# Fitting a nanobody to a charged, aromatic surface

This site on an antibiotic biosynthesis monooxygenase from Alphaproteobacteria poses a mixed chemical problem. Helices rich in glutamate lie beside aromatic side chains and a loop carrying arginine, so a binder has to cover nonpolar surface while accommodating charges of both signs.

Target sequence: MPDEVILRRWTGKVATERAAEYAKYMAETGIEEVETTDGNLGHQITLRDLGDGTTEITALSWWVSMDAVKAFAGDEPGRARYYTVDDIYLVDRPDFVEHHVVFAGFTQPER

Starting nanobody (VHH) sequence: EVQLVESGGGVVQPGRSLRLSCAASGFTFSRYVRHWVRQAPGKGLEWIGWINLNGTAGYNPSLKSLVTISRDDSTNTLYLQMNSLRAEDTAIYYCARLDPGFGTELRDYWGKGTLVTVSS

The two are predicted to dock like this:
Amino acid sequence: MPDEVILRRWTGKVATERAAEYAKYMAETGIEEVETTDGNLGHQITLRDLGDGTTEITALSWWVSMDAVKAFAGDEPGRARYYTVDDIYLVDRPDFVEHHVVFAGFTQPER
Amino acid sequence: EVQLVESGGGVVQPGRSLRLSCAASGFTFSRYVRHWVRQAPGKGLEWIGWINLNGTAGYNPSLKSLVTISRDDSTNTLYLQMNSLRAEDTAIYYCARLDPGFGTELRDYWGKGTLVTVSS
């Protein structure tokens, strides 16, 4: 297991009735870049219904190093960036993307 | 080289329909989500809709009853069908490949746009 595995994590909030549509859009937007960027170890999109008419959508990706993250996300990987389409869906959006050192854990599920 | 070229714009009377085309080259069309976006004079960009890898489209709710997005993979062409046009639909219409979204450097590709003028 690489000593420096990085989890990249973004969480936004959408209206629950539109969550499946946006999640599908997210999963398919940038898939070619994720698959072709050296050092990507996998990615997931998760949904969490909050019970108040909104749903959290979380994008997770694992990378061999912060250098690999920067090759994908640019020189300021902690800054979230958006297109106008994202503003149609997102009812709350973060300014930042989190990066976590994976200290211990299980292997990624195969896809 | 990624290229996107819109066509089909022009002057059209209110109430009429118009279909715009976007010819694409330089990438594998079935592997990218593609978008229509418009900009009315003096306004910001207004996103119209996306079409995904399997041909399903998502739309701006404010425009959903007006527009339909489709594609023809055999000709690498994206279409925007617009119905019941009104003066407020006057805009430059762009097709775009917006890669990737949230949390990355923006790597987007745009056509030059095609002007639609809705005038009585």

All structures here are predicted, and each verdict on binding is computed from the modelled interface rather than measured. Numbering is sequential along each chain, not by an antibody scheme. Mutations are always in the binder, and each design is built on and compared with the running best, initially the starting sequence.

## Design 1

Is predicted binding gained or reduced with Arg97Gly + Asp108Asn?

Result: Greatly reduced. In CDR3, Arg97 forms a salt bridge with target Glu33, and Asp108 rests against target Tyr83. The variant cannot be placed reliably. Losing the bridge is a plausible cause, but the two mutations are not tested separately.

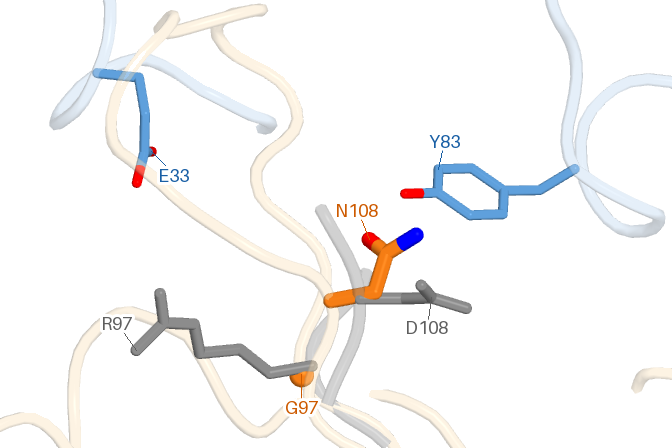
Arg97Gly + Asp108Asn with target Glu33 and Tyr83; old side chains are gray, new ones orange and target residues blue. Only one of the repeated predictions is pictured each time, with dashes for its possible hydrogen bonds; the discussion ignores those that don't recur across predictions.

## Design 2

Is the Leu98Trp variant predicted to bind less well than the running best?

Result: Yes, much weaker binding is predicted. Leu98 in CDR3 lies against target Tyr83. With tryptophan, no dependable binding geometry emerges, perhaps because the indole is too large for the space leucine fills.

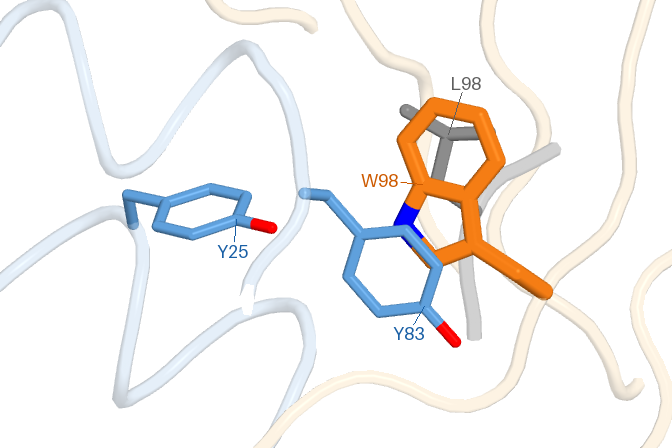
Leu98Trp with target Tyr25 and Tyr83.

## Design 3

How would you characterise the predicted effect of Arg31Tyr?

Result: Strongly unfavourable. Arg31 in CDR1 both packs against target Glu32 and pairs with its charge. Tyrosine cannot form that salt bridge, which may explain the decline, although the variant's placement is too uncertain to assign contacts.

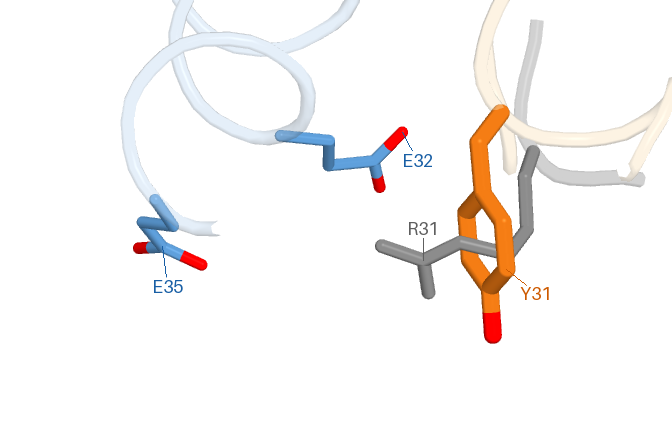
Arg31Tyr with target Glu32 and Glu35.

## Design 4

Is Asn54Asp + Leu106Val expected to improve, impair or maintain binding?

Result: It likely improves predicted binding, and becomes the running best. Asn54 in CDR2 has no steady partner, whereas aspartate forms a salt bridge with target Lys24, despite sitting near target Glu28. In CDR3, the shorter valine gives up leucine's contacts with target Arg81 and Tyr83. Binder Trp50 gains packing but loses a hydrogen bond. The new bridge may outweigh the losses, though neither mutation is isolated.

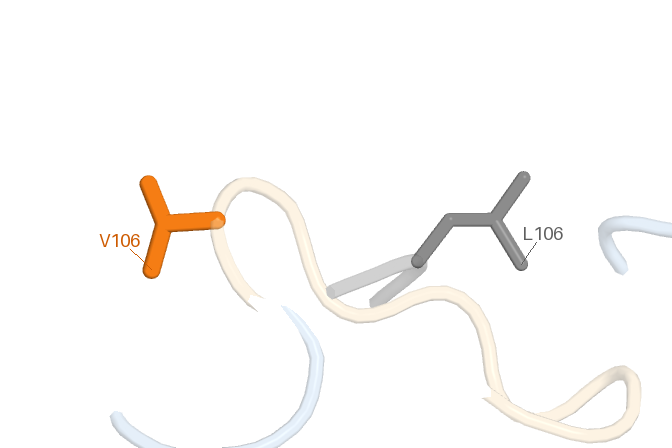
Leu106Val, with no target residue near enough to draw.

## Design 5

Is predicted binding gained or reduced with Tyr59Gln + Gly103Asn?

Result: Neither; it is about unchanged, and the running best stays. Binder position 59 only grazes the target with either side chain. Asn103 replaces glycine's faint contacts with packing against target Phe72 and a backbone hydrogen bond to target Arg81, yet the pair brings no net benefit.

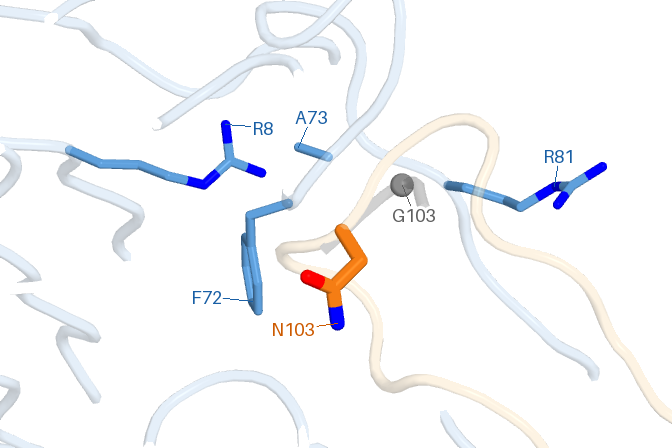
Gly103Asn with target Arg8, Phe72, Ala73 and Arg81.

## Design 6

Is weaker binding predicted with Pro100Gly + Arg107Phe?

Result: Yes, far weaker binding is predicted. Pro100 sits against target Thr29, which glycine merely brushes. Phe107 reaches target Tyr83, whereas arginine makes only marginal contacts, but binder Asp99 loses its backbone hydrogen bond to that tyrosine. Exchanging rigid proline for flexible glycine may also loosen CDR3.

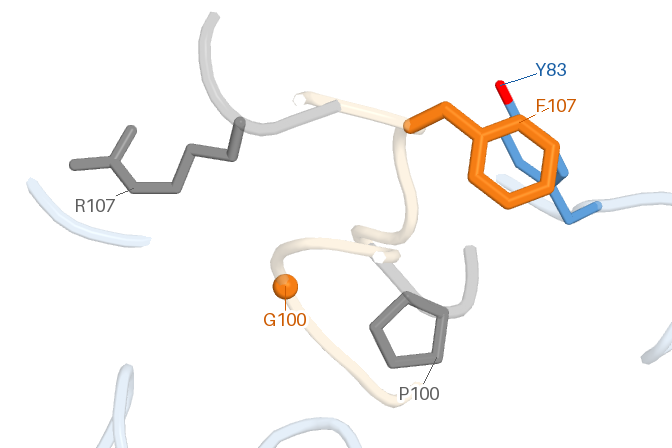
Pro100Gly + Arg107Phe with target Tyr83.

## Design 7

How would you characterise the predicted effect of Thr56Trp?

Result: Unfavourable: modelled binding suffers greatly. Thr56 in CDR2 lightly touches target Lys24. Tryptophan instead lies against target Glu21, while binder Trp50 loses its packing with target Tyr22, Val85 and Tyr89. The added bulk may disturb how the neighbouring ring sits.

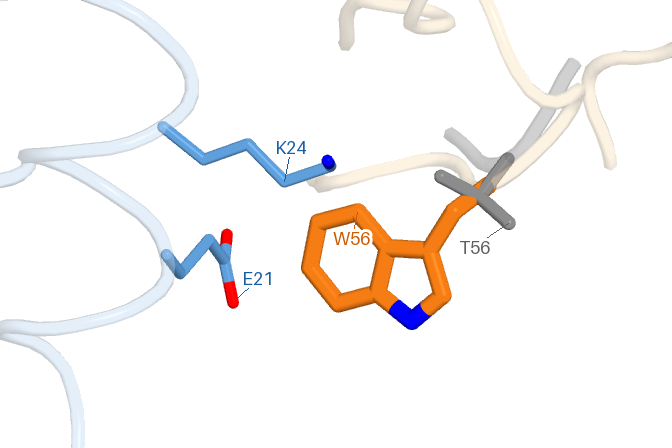
Thr56Trp with target Glu21 and Lys24.

## Design 8

Is Tyr32Lys + Thr104Leu expected to improve, impair or maintain binding?

Result: It is expected to impair binding severely. Lys32 keeps tyrosine's contact with target Glu32 and adds a salt bridge to target Glu33. Leu104 still meets target Phe72, but loses threonine's packing with target Ala73 and backbone hydrogen bond to target Arg81. Binder Arg31 and Val33 also lose contacts, suggesting that one new charge pair cannot offset wider disruption.

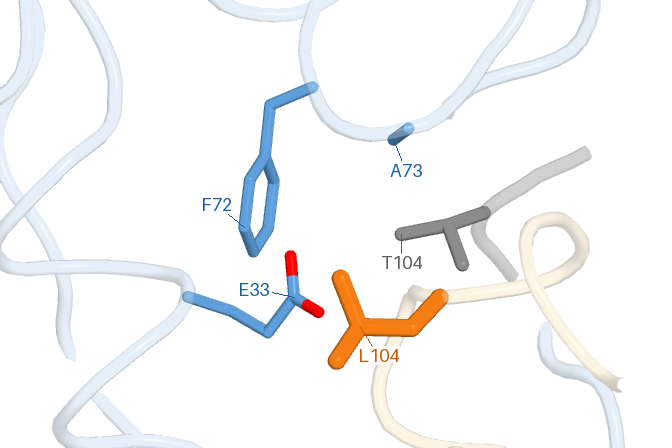
Thr104Leu with target Glu33, Phe72 and Ala73.

## Design 9

Is predicted binding gained or reduced with Leu53Ile?

Result: Neither; it is much the same, so leucine stays. Both isomers pack against target Glu28 and hydrogen bond to it through the CDR2 backbone. That bond needs no particular side chain, which probably helps this position tolerate the swap.

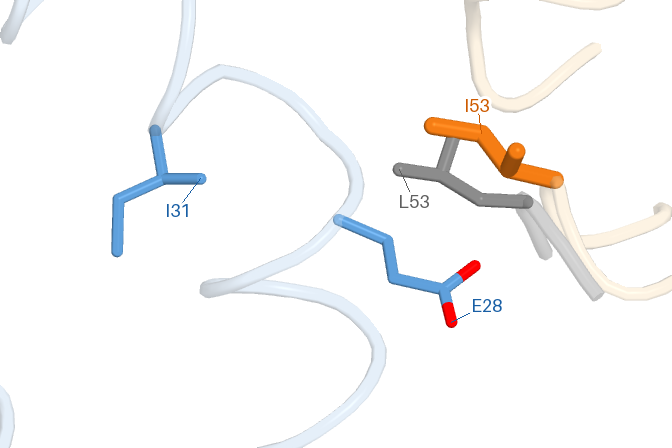
Leu53Ile with target Glu28 and Ile31.

## Design 10

Would the Asn52Gly variant be expected to bind less well than the running best?

Result: No; better binding is predicted, and this becomes the running best. Asn52 lies against target Lys24 and Glu28, while glycine scarcely reaches the latter. Binder Trp50 shifts its packing toward target Lys24, and binder Arg31 and His35 gain contacts with target Glu32 and Val85, respectively. Removing the side chain may let its neighbours settle more comfortably.

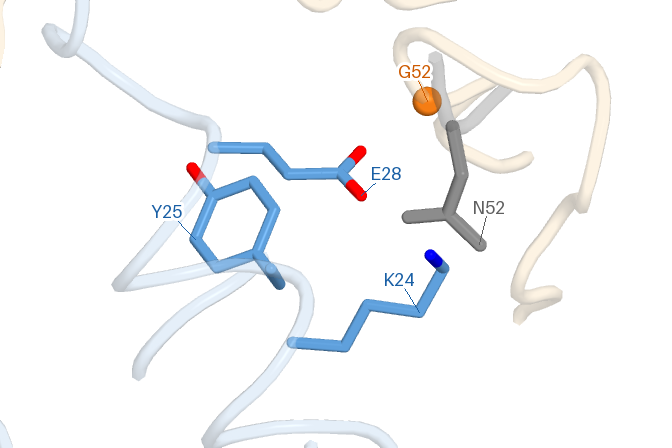
Asn52Gly with target Lys24, Tyr25 and Glu28.

## Design 11

How would you characterise the predicted effect of Arg34Met + Val106Leu?

Result: Favourable: modelled binding improves, and both mutations carry forward. Val106 by now touches target Arg81, and the longer leucine reaches target Tyr83 too. Binder Arg107 gains a backbone hydrogen bond to that tyrosine. Binder position 34 has no steady target contact before or after, so any contribution from methionine is presumably indirect.

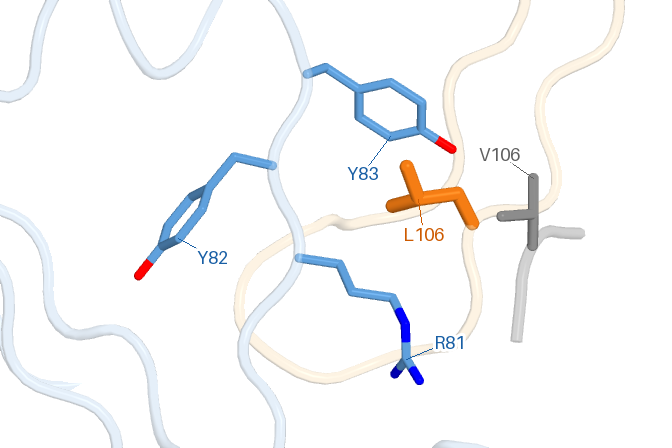
Val106Leu with target Arg81, Tyr82 and Tyr83.

## Design 12

Is Trp50Met + Asp108Pro expected to improve, impair or maintain binding?

Result: It likely impairs predicted binding. Trp50 spans target Glu21, Lys24, Tyr25 and Tyr89, hydrogen bonding to the last. Methionine retains only the packing against the tyrosines. Pro108 touches target Tyr83 as aspartate does, but may constrain CDR3, so either mutation could contribute.

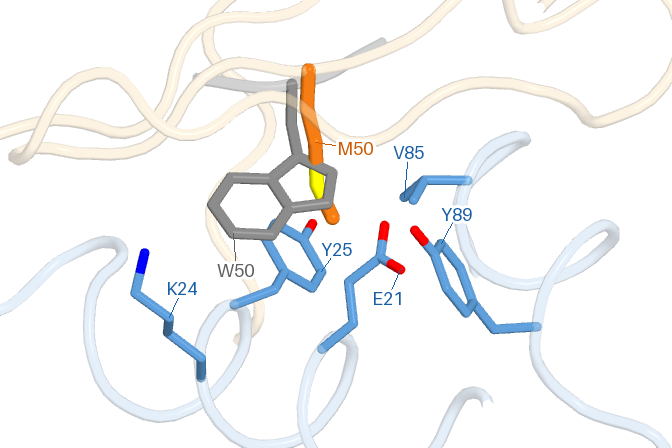
Trp50Met with target Glu21, Lys24, Tyr25, Val85 and Tyr89.

## Design 13

Is predicted binding gained or reduced with Gly52Leu + Arg107Phe?

Result: Reduced. Unlike glycine, Leu52 presses against target Lys24 and Tyr25, while binder Trp50 loses its contact with that lysine and its hydrogen bond to target Tyr89. Phe107 lacks arginine's backbone hydrogen bond to target Tyr83. Both crowding in CDR2 and the lost CDR3 bond are plausible causes.

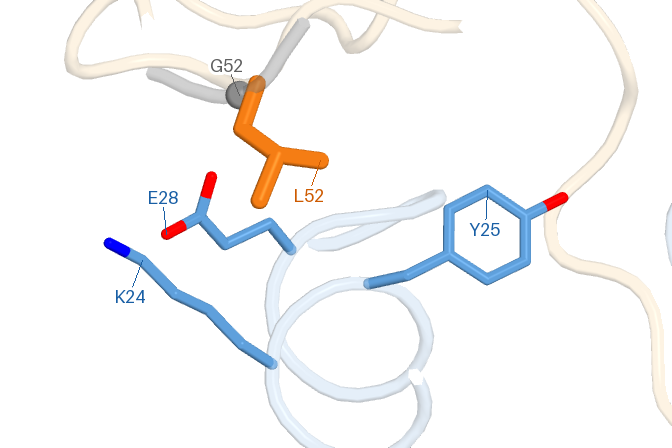
Gly52Leu with target Lys24, Tyr25 and Glu28.

## Design 14

Is weaker binding predicted with Gly101Asp + Glu105Gln?

Result: No, comparable binding is expected, and the running best stays. Where glycine hardly touches the target, Asp101 forms a salt bridge with target Arg8. Gln105 leaves glutamate's partners, target Ala73 and Gly74, for target Arg81, Tyr82 and Tyr83, where binder Leu106 loses its packing. Gains and losses appear to cancel.

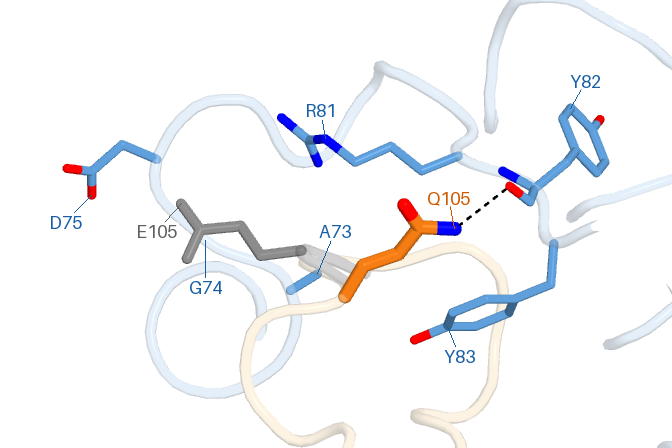
Glu105Gln with target Ala73, Gly74, Asp75, Arg81, Tyr82 and Tyr83.

## Design 15

How would you characterise the predicted effect of Gly52Ile + Arg107Ala?

Result: Unfavourable: modelled binding suffers. Ile52 packs against target Glu28, which glycine only skims, but binder Trp50 and Thr56 lose contact with target Lys24. Ala107 lacks the backbone hydrogen bond to target Tyr83. Bulk at position 52 again looks costly, though it cannot be separated from the loss of Arg107.

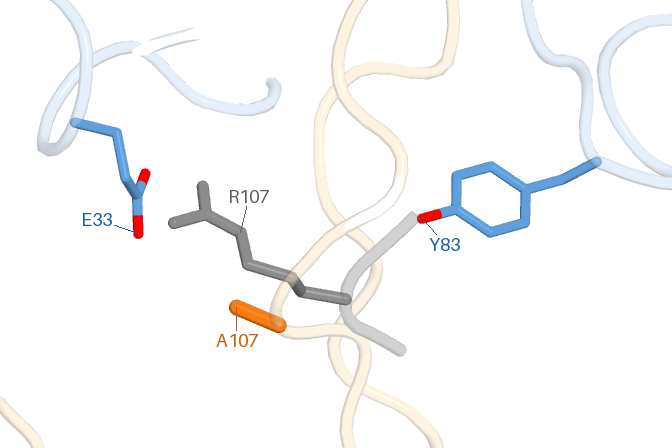
Arg107Ala with target Glu33 and Tyr83.

## Design 16

Is Trp50Glu + Leu98Asn expected to improve, impair or maintain binding?

Result: It is expected to impair binding greatly, and the variant has no trustworthy placement. Glutamate replaces the broad Trp50 ring with a negative charge that target Glu21 could repel. Asparagine makes a nonpolar partner of target Tyr83 polar. Either change could undermine the packing.

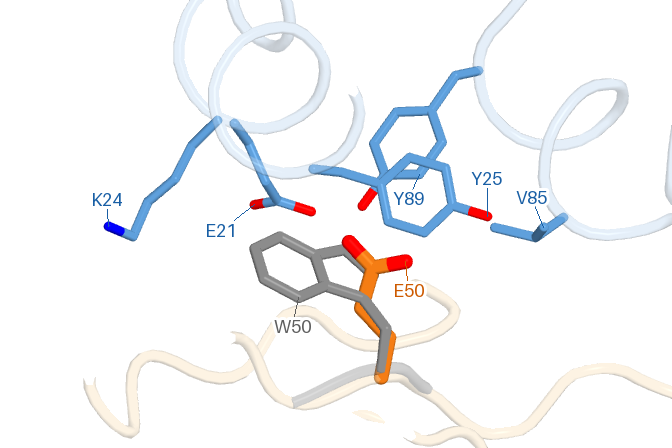
Trp50Glu with target Glu21, Lys24, Tyr25, Val85 and Tyr89.

## What the predictions favour

Design 11 is the best overall, with a confidently modelled interface and far better predicted binding than the start. It carries Arg34Met + Asn52Gly + Asn54Asp, position 106 having returned to leucine.

Final sequence: EVQLVESGGGVVQPGRSLRLSCAASGFTFSRYVMHWVRQAPGKGLEWIGWIGLDGTAGYNPSLKSLVTISRDDSTNTLYLQMNSLRAEDTAIYYCARLDPGFGTELRDYWGKGTLVTVSS

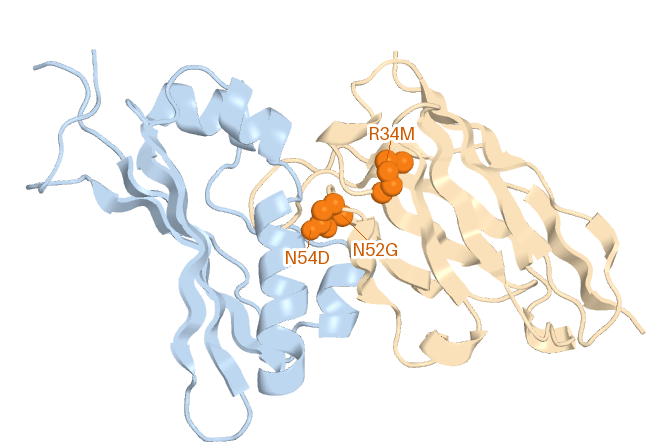
The final complex, with the target pale blue, the binder pale orange and side chains that differ from the start as orange spheres.

The predictions favour complementary charges along the target's helical face: binder Arg31 against target Glu32 and Glu35, binder Arg97 against target Glu33, and binder Asp54 against target Lys24. They also favour a broad aromatic side chain at binder position 50, covering target Tyr25 and Tyr89, with glycine nearby at 52.

In CDR3, the favoured arrangement has medium-sized nonpolar leucines at 98 and 106 against target Tyr83, backed by backbone hydrogen bonds from binder Asp99 and Arg107. It retains the binder's rigid Pro100 and small, polar Thr104. Binder Phe102 contacts target Trp10 and Met26, although alternatives there are untested.

The predictions argue against tryptophan at binder positions 56 or 98 and against removing the charge at 31. Paired mutations suggest also avoiding bulk at 52, smaller or acidic replacements for Trp50, and glycine at 97 or 100. A new contact needs to be weighed against whatever its neighbours lose.